Engineer: The target is a DUF3263 domain-containing protein from Micrococcaceae.

Target sequence: MGDTVTNEEKAILKLATAPYKYAAAREADATEQFGLTPTQYWQAVNRIIDNPAARAYDPHGTALLIRQRTSRGRTAIRRRLF

Starting binder sequence: SEEESEMIREILRIIQRLEAEARRRLRRLRRSGGGSENEIDEIYEQIDNLARAYDNAFDALEEYEEERERERQQ

Predicted complex (target, then binder):
């Protein structure tokens, strides 16, 4: 699977890079479209952007998501401590 | 002080509970299809505000912990 990007993976990336005013709205749409919880959705995004095929498919979108991953990880850690 | 740090930790717990409640209400409204667009948008905004409040309070806690660390080293 590392040599290609499936249509579902493309849709997951498209939603992750789409303009949303509220994070909860994107996450709710992810659940409706993919059946994923917010945690599962961002885990899927993280796996996809680590795939070189996905980075070749959408270099700009994956680069943005990689930069955002550090901030999302810090927030998750803070919430786990409580 | 230690009392101030504990107060902030309690505030963080309260914010987490409020966010969980807001997310549960959001799920119910979206599932039922009964919520108006305005009602759902208000919940999205509430969740966003709670997330910001959490990060702000956590920043304050970190500042208190850094100050206590500096005092221990002096």
């Amino acid at each position: 699977m590392g040599d290609t990007v499936t249509n579902e993976e493309k849709a997951i990336l498209k939603l992750a890079t789409a303009p949303y005013k509220y994070a909860a709205a994107r996450e709710a749409d992810a659940t409706e479209q993919f059946g994923l919880t917010p945690t599962q959705y961002w885990q899927a995004v993280n796996r996809i952007i680590d795939n070189p095929a996905a980075r070749a498919y959408d270099p700009h979108g994956t680069a943005l998501l990689i930069r955002q991953r550090t901030s999302r990880g810090r927030t998750a850690i803070r919430r786990r401590l409580f | 002080s230690e009392e101030e740090s504990e107060m902030i930790r309690e505030i963080l717990r309260i914010i987490q509970r409020l966010e969980a409640e807001a997310r549960r209400r959001l799920r119910r409204l979206r599932r039922s299809g009964g919520g108006s667009e305005n009602e759902i948008d208000e919940i999205y905004e509430q969740i966003d505000n709670l997330a910001r409040a959490y990060d702000n309070a956590f920043d304050a806690l970190e500042e208190y912990e850094e100050e206590r660390e500096r005092e221990r080293q002096q």

Analyst: Every structure and binding effect discussed here is a computational prediction, not a measurement.

Engineer: In the first round, is the binder variant R23L+F58Y predicted to bind less well than the starting sequence?

Analyst: Yes, it is predicted to bind far less well. In the parent sequence, R23 on the binder's first helix forms a salt bridge with target E27, and F58 on the second helix lies against target R78 and F82. Leucine cannot keep that charge pair, and tyrosine adds a polar hydroxyl. The variant has no reliable pose, and either mutation could be responsible.

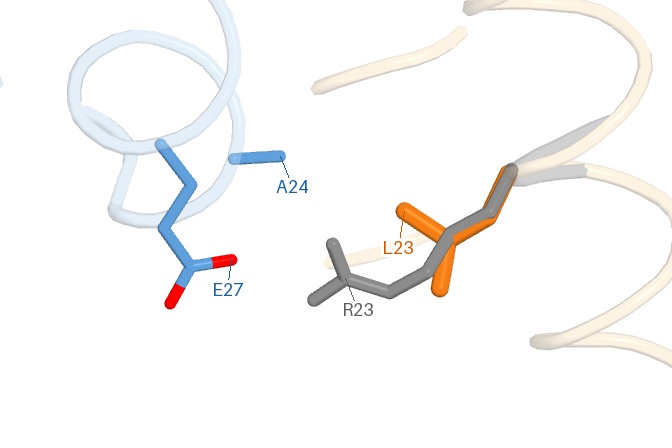
R23L overlaid on the parent pose near target A24 and E27, with the old side chain gray, the new one orange and target residues blue. The close-ups each come from a single predicted structure, whose polar contacts are dashed; the text follows the consensus of the predictions, so the two can differ.

Engineer: Is Y44I+E45A expected to make the binder stick better?

Analyst: No, predicted binding gets worse. On the second helix, Y44 covers target Y22, A24 and A25, while E45 also leans on Y22. Both replacements are smaller and may leave that patch poorly covered, though the model cannot place the variant with confidence.

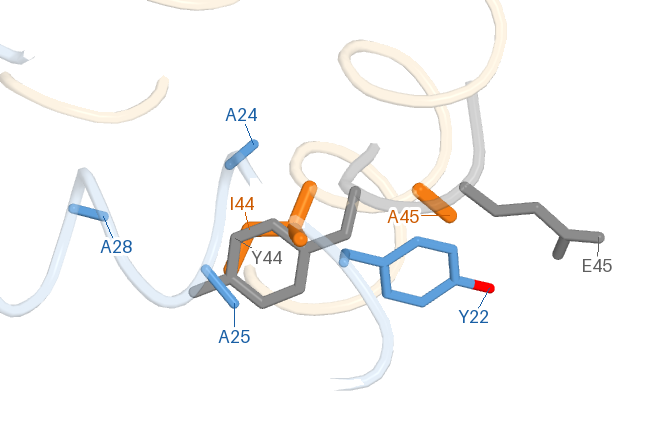
Y44I+E45A beside target Y22, A24, A25 and A28.

Engineer: How would you describe the impact of R9K+R30E?

Analyst: Negative, most likely. Binder R30 rests on target A28 and forms salt bridges with D29 and E32. Glutamate holds no steady contact there, plausibly because those acids repel it. Binder position 9 moves from target F82 to L81, and the pose shifts, with binder E19 trading target R79 for R78.

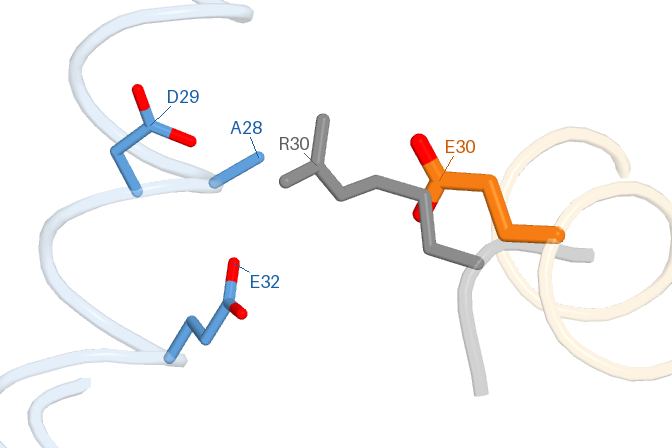
R30E with target A28, D29 and E32.

Engineer: Is A51V+R52E worth synthesizing if I am going by predicted affinity?

Analyst: Yes, the predicted gain is large, and this becomes the parent sequence. The contacts don't explain it. Binder A51 only grazes target R79, and V51, R52 and E52 have no steady partners. Binder D48 gains contact with target A23, while Q16, E19 and Y54 lose polar links to target R78 or R79. Extra negative charge might suit that arginine-rich tail, but neither mutation is tested alone.

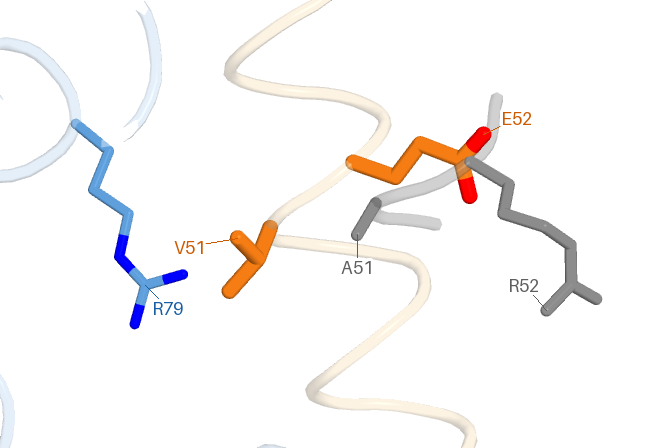
A51V+R52E near target R79.

Engineer: Is D41G+E45F likely to hurt the interaction?

Analyst: No, it probably stays about the same, so the parent sequence stands. Both binder positions sit against target Y22. Phenylalanine keeps that contact and glycine nearly loses it, which suggests that neither acid is essential.

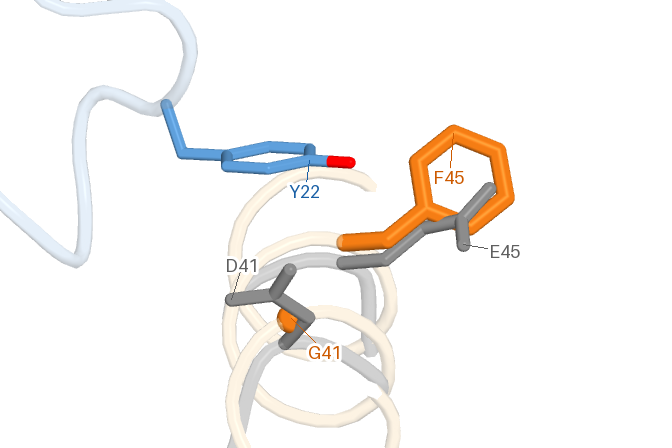
D41G+E45F around target Y22.

Engineer: Is Y44A+E45I expected to bind less well than the parent sequence?

Analyst: Yes, far less well by prediction, with no dependable pose. Alanine removes the ring that spans target Y22, A24 and A25. Since binder position 45 has just accepted phenylalanine, I suspect the loss of Y44 more than the isoleucine.

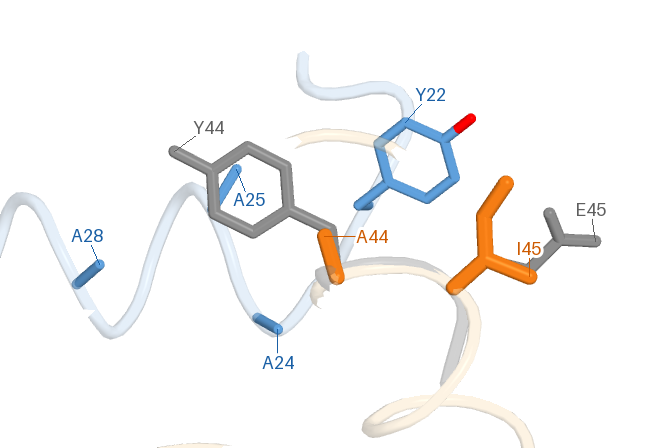
Y44A+E45I overlaid on the parent pose near target Y22, A24 and A25.

Engineer: Does F58Y+D59Y improve the binder's modelled grip?

Analyst: No, predicted binding stays roughly where it was, and neither mutation is kept. In the current parent sequence, F58 only brushes target L81 and D59 has no steady partner. The pose shifts so that Y58 meets target I77, while Y59 lies against R74 and I77 and hydrogen-bonds to the T75 backbone. New contacts need not bring a net gain.

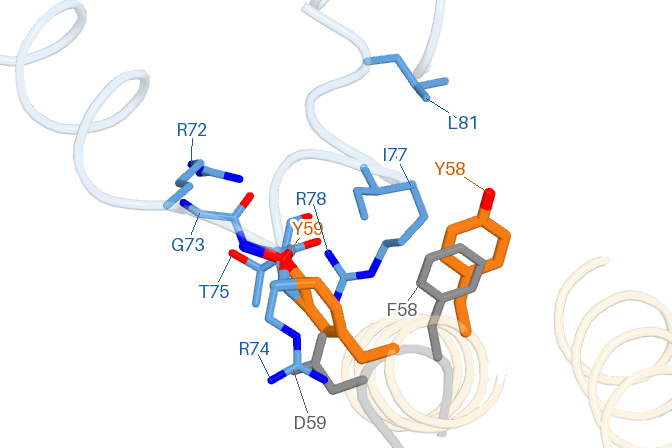
F58Y+D59Y near target R74, T75, I77 and L81.

Engineer: What impact does Q16W+Y44N have?

Analyst: Strongly negative, most likely. Binder Q16, on the first helix, hydrogen-bonds to the backbone of target F82, which bulky tryptophan may be unable to do. Asparagine also replaces the broad Y44 ring with a small polar group. No trustworthy pose emerges, and the two effects cannot be separated.

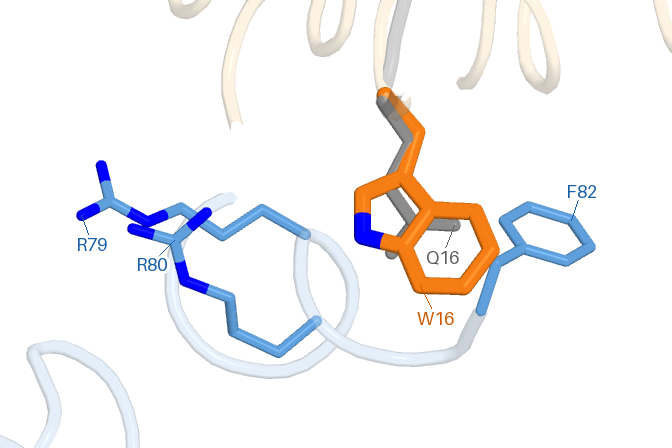
Q16W overlaid on the parent pose near target R79, R80 and F82.

Engineer: Is R23Y+D55Q worth making, judging by its computed affinity?

Analyst: No, it is predicted to bind far worse, and its placement is uncertain. Binder R23 pairs with target E27 and touches P38, despite the like charge of target R80 nearby. Tyrosine removes that possible repulsion but also the salt bridge. Binder D55 only skims target R78 and R79, so I suspect position 23, without ruling out the glutamine.

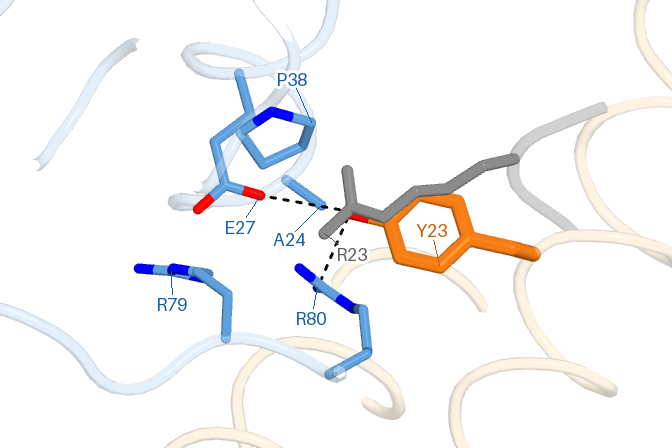
R23Y with target E27, P38 and R80.

Engineer: Would L26Y+Y44R hurt the interaction?

Analyst: Yes, it likely hurts badly, leaving no credible pose. Binder L26 hardly reaches target A28, and tyrosine adds bulk there. Arginine at 44 is large, but flexible and charged, so it may be a poor substitute for a flat ring over target Y22, A24 and A25.

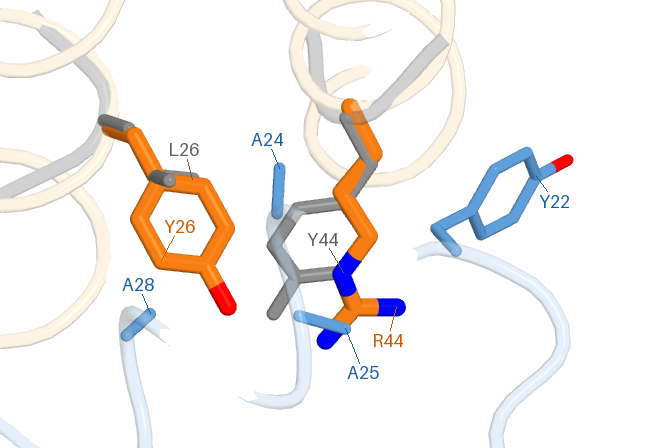
L26Y+Y44R overlaid on the parent pose near target Y22, A24, A25 and A28.

Engineer: Is D59K+E62Y predicted to bind less well than the parent sequence?

Analyst: Yes, the model has it binding far less well, in a shifted pose. Neither binder position has a steady target contact before or after, so direct contacts give no explanation. Losing two acids and adding a lysine might be unfavorable toward the target's basic tail, but that is a guess.

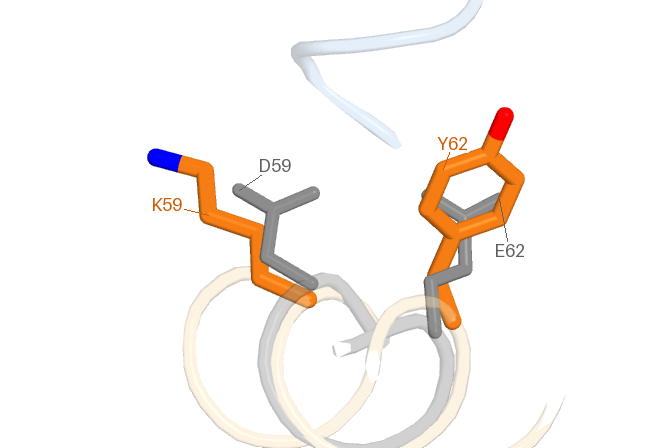
D59K+E62Y, with the old binder overlaid on the new pose and no target residue close enough to draw.

Engineer: Is E19Q+R30Q expected to make it stick better?

Analyst: No, predicted binding is much worse, and the pose moves. Binder E19 loses only a faint contact with target R80, whereas Q30 gives up A28 and both salt bridges, to D29 and E32. Glutamine is polar but neutral, which suggests that polarity alone is insufficient at 30.

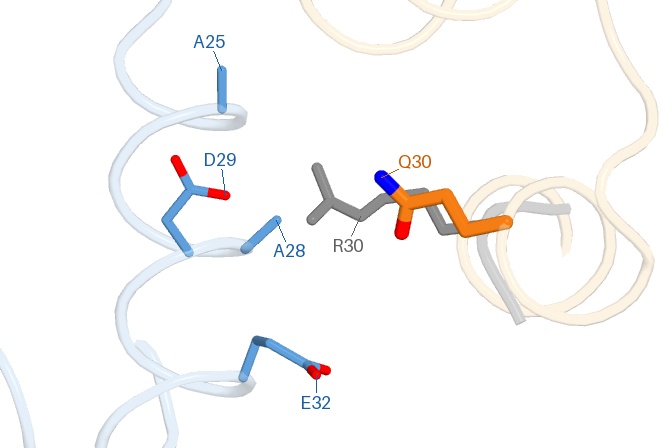
R30Q with target A28, D29 and E32.

Engineer: How would you rate the effect of R30V+V51D?

Analyst: Very negative, most likely, and the model finds no convincing pose. Short, uncharged valine cannot replace R30's links to target D29 and E32. Binder V51 has no steady target contact to lose, though aspartate favors helices poorly and could add to the damage.

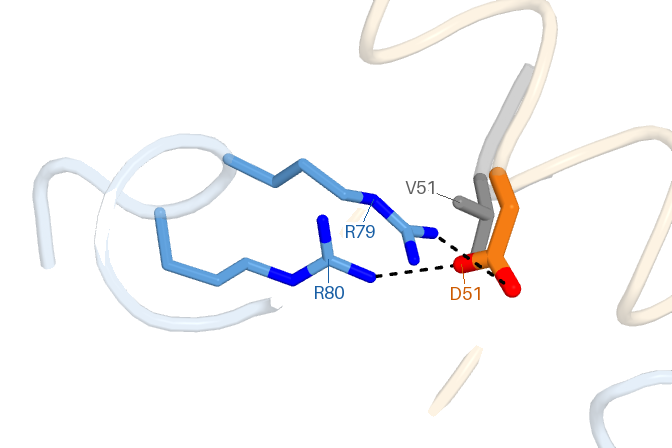
V51D near target R79 and R80.

Engineer: Should I synthesize R23L+R30N if I want a gain in predicted binding?

Analyst: No, it is expected to bind far worse. Both of these first-helix arginines disappear, and with them the charges that pair with target E27, D29 and E32. That could explain why the variant has no reliable placement.

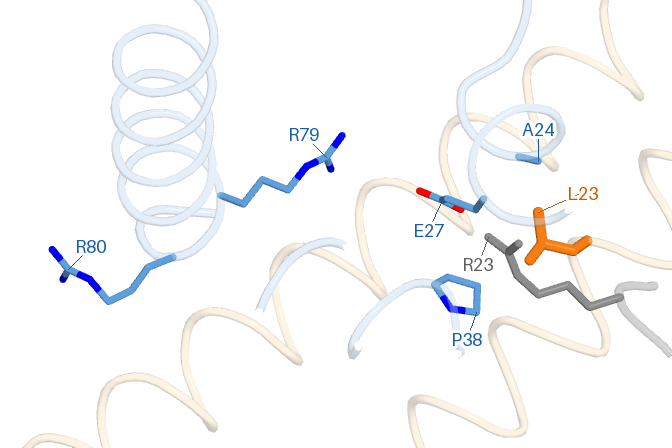
R23L with target E27, P38 and R80.

Engineer: Is Y44G+D48F likely to harm the interaction?

Analyst: Yes, severe harm is predicted, with no dependable pose. Binder D48 sits against target Y22 and A23 and hydrogen-bonds to the backbone of A23 and A24. A phenylalanine side chain cannot make those bonds, and glycine strips away the neighboring Y44 ring, so this patch presumably loses both kinds of support.

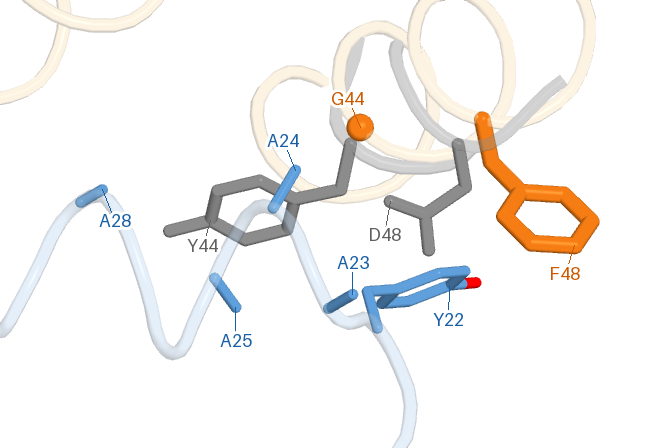
Y44G+D48F overlaid on the parent pose near target Y22, A23, A24 and A25.

Engineer: Is R30L+I47L predicted to bind less well than the parent sequence?

Analyst: Yes, it is expected to bind much less well. The pose shifts, and binder L47 still touches target A24 as isoleucine does, but L30 has no lasting contact. The missing salt bridges to target D29 and E32 are the likelier cause, consistent with the other replacements of R30.

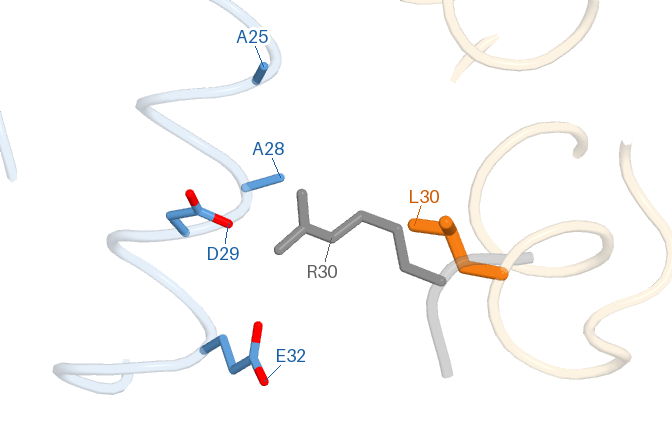
R30L with target A28, D29 and E32.

Engineer: Does E45P+D48F strengthen the modelled binding?

Analyst: No, computed binding is far weaker, and the pose is unresolved. Proline may distort the second helix where it meets target Y22, while phenylalanine again removes D48's hydrogen bonds to the A23 and A24 backbone. Either could be enough.

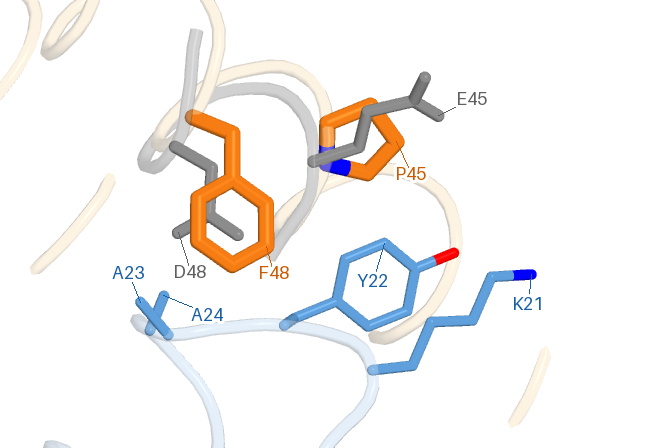
E45P+D48F overlaid on the parent pose near target Y22, A23 and A24.

Engineer: How would you describe the impact of E45A+D55N?

Analyst: Positive, most likely, and this becomes the parent sequence. Binder A45 still touches target Y22. Where D55 only skims target R78 and R79, N55 nestles against both and hydrogen-bonds to the backbone of I77 and R79. The pose shifts, bringing binder V51 onto target I77, Y54 onto R78 and D59 onto R79. Asparagine's amide can both donate and accept hydrogen bonds, which may suit this exposed backbone, though the alanine could also contribute.

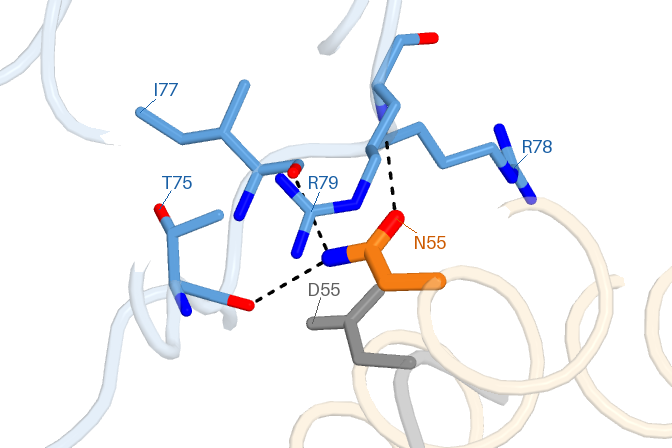
D55N with target I77, R78 and R79.

Engineer: Is D48E+N55D worth synthesizing if my goal is higher predicted affinity?

Analyst: No, it is predicted to bind far worse. Binder E48 keeps target Y22 and the backbone bond to A23 but loses the one to A24, perhaps because it is too long. D55 forms a salt bridge and a backbone hydrogen bond with target R79 but loses the bond to I77. Binder V51 also leaves I77, and D59 leaves R79. The new charge pair apparently cannot offset these losses.

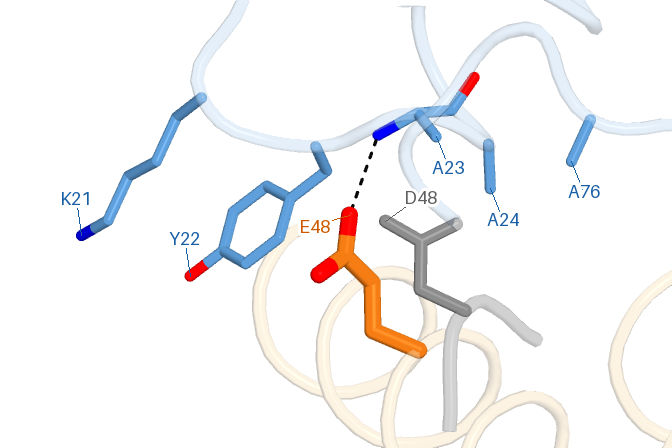
D48E with target Y22, A23 and A24.

Engineer: Which design comes out best overall?

Analyst: The one carrying E45A+A51V+R52E+D55N. It is predicted to bind far better than the start, with a confidently modelled interface.

Final binder sequence: SEEESEMIREILRIIQRLEAEARRRLRRLRRSGGGSENEIDEIYAQIDNLVEAYNNAFDALEEYEEERERERQQ

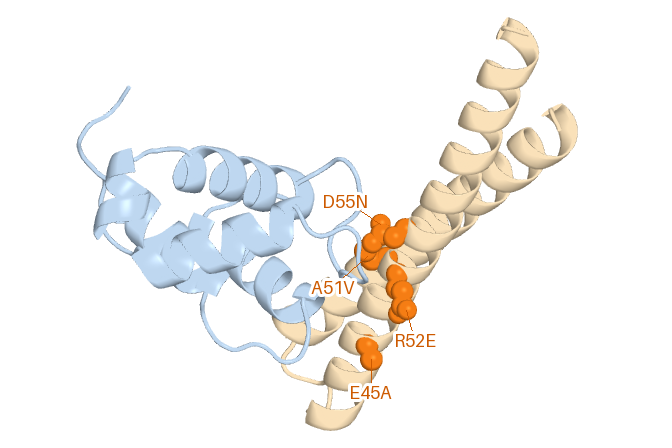
The final complex, with the target pale blue, the binder pale orange and the side chains that differ from the start as orange spheres.

Engineer: What does this target want from a binder?

Analyst: The predictions favor three areas of contact. On the binder's first helix, they favor arginines at 23 and 30, facing target E27, D29 and E32. On the second, they favor the Y44 ring over target Y22, A24 and A25, with I47 on A24 and a short aspartate at 48 bonding to the A23 and A24 backbone. Position 45 is more forgiving, accepting alanine or phenylalanine.

Along the target's tail, from A76 to R80, the favored design places V51, Y54 and F58 for packing and N55 for backbone hydrogen bonds. Binder E19 and D59 pair with target R78 and R79, respectively, and E52 is retained without a direct contact.

The predictions argue against removing the charge of binder R23 or R30, replacing the Y44 ring with a nonaromatic side chain, enlarging D48, putting proline at 45, or combining lysine at 59 with tyrosine at 62. Because every round pairs two mutations, these preferences are inferences, firmest at R30 and Y44, where many different replacements all accompany weaker predicted binding.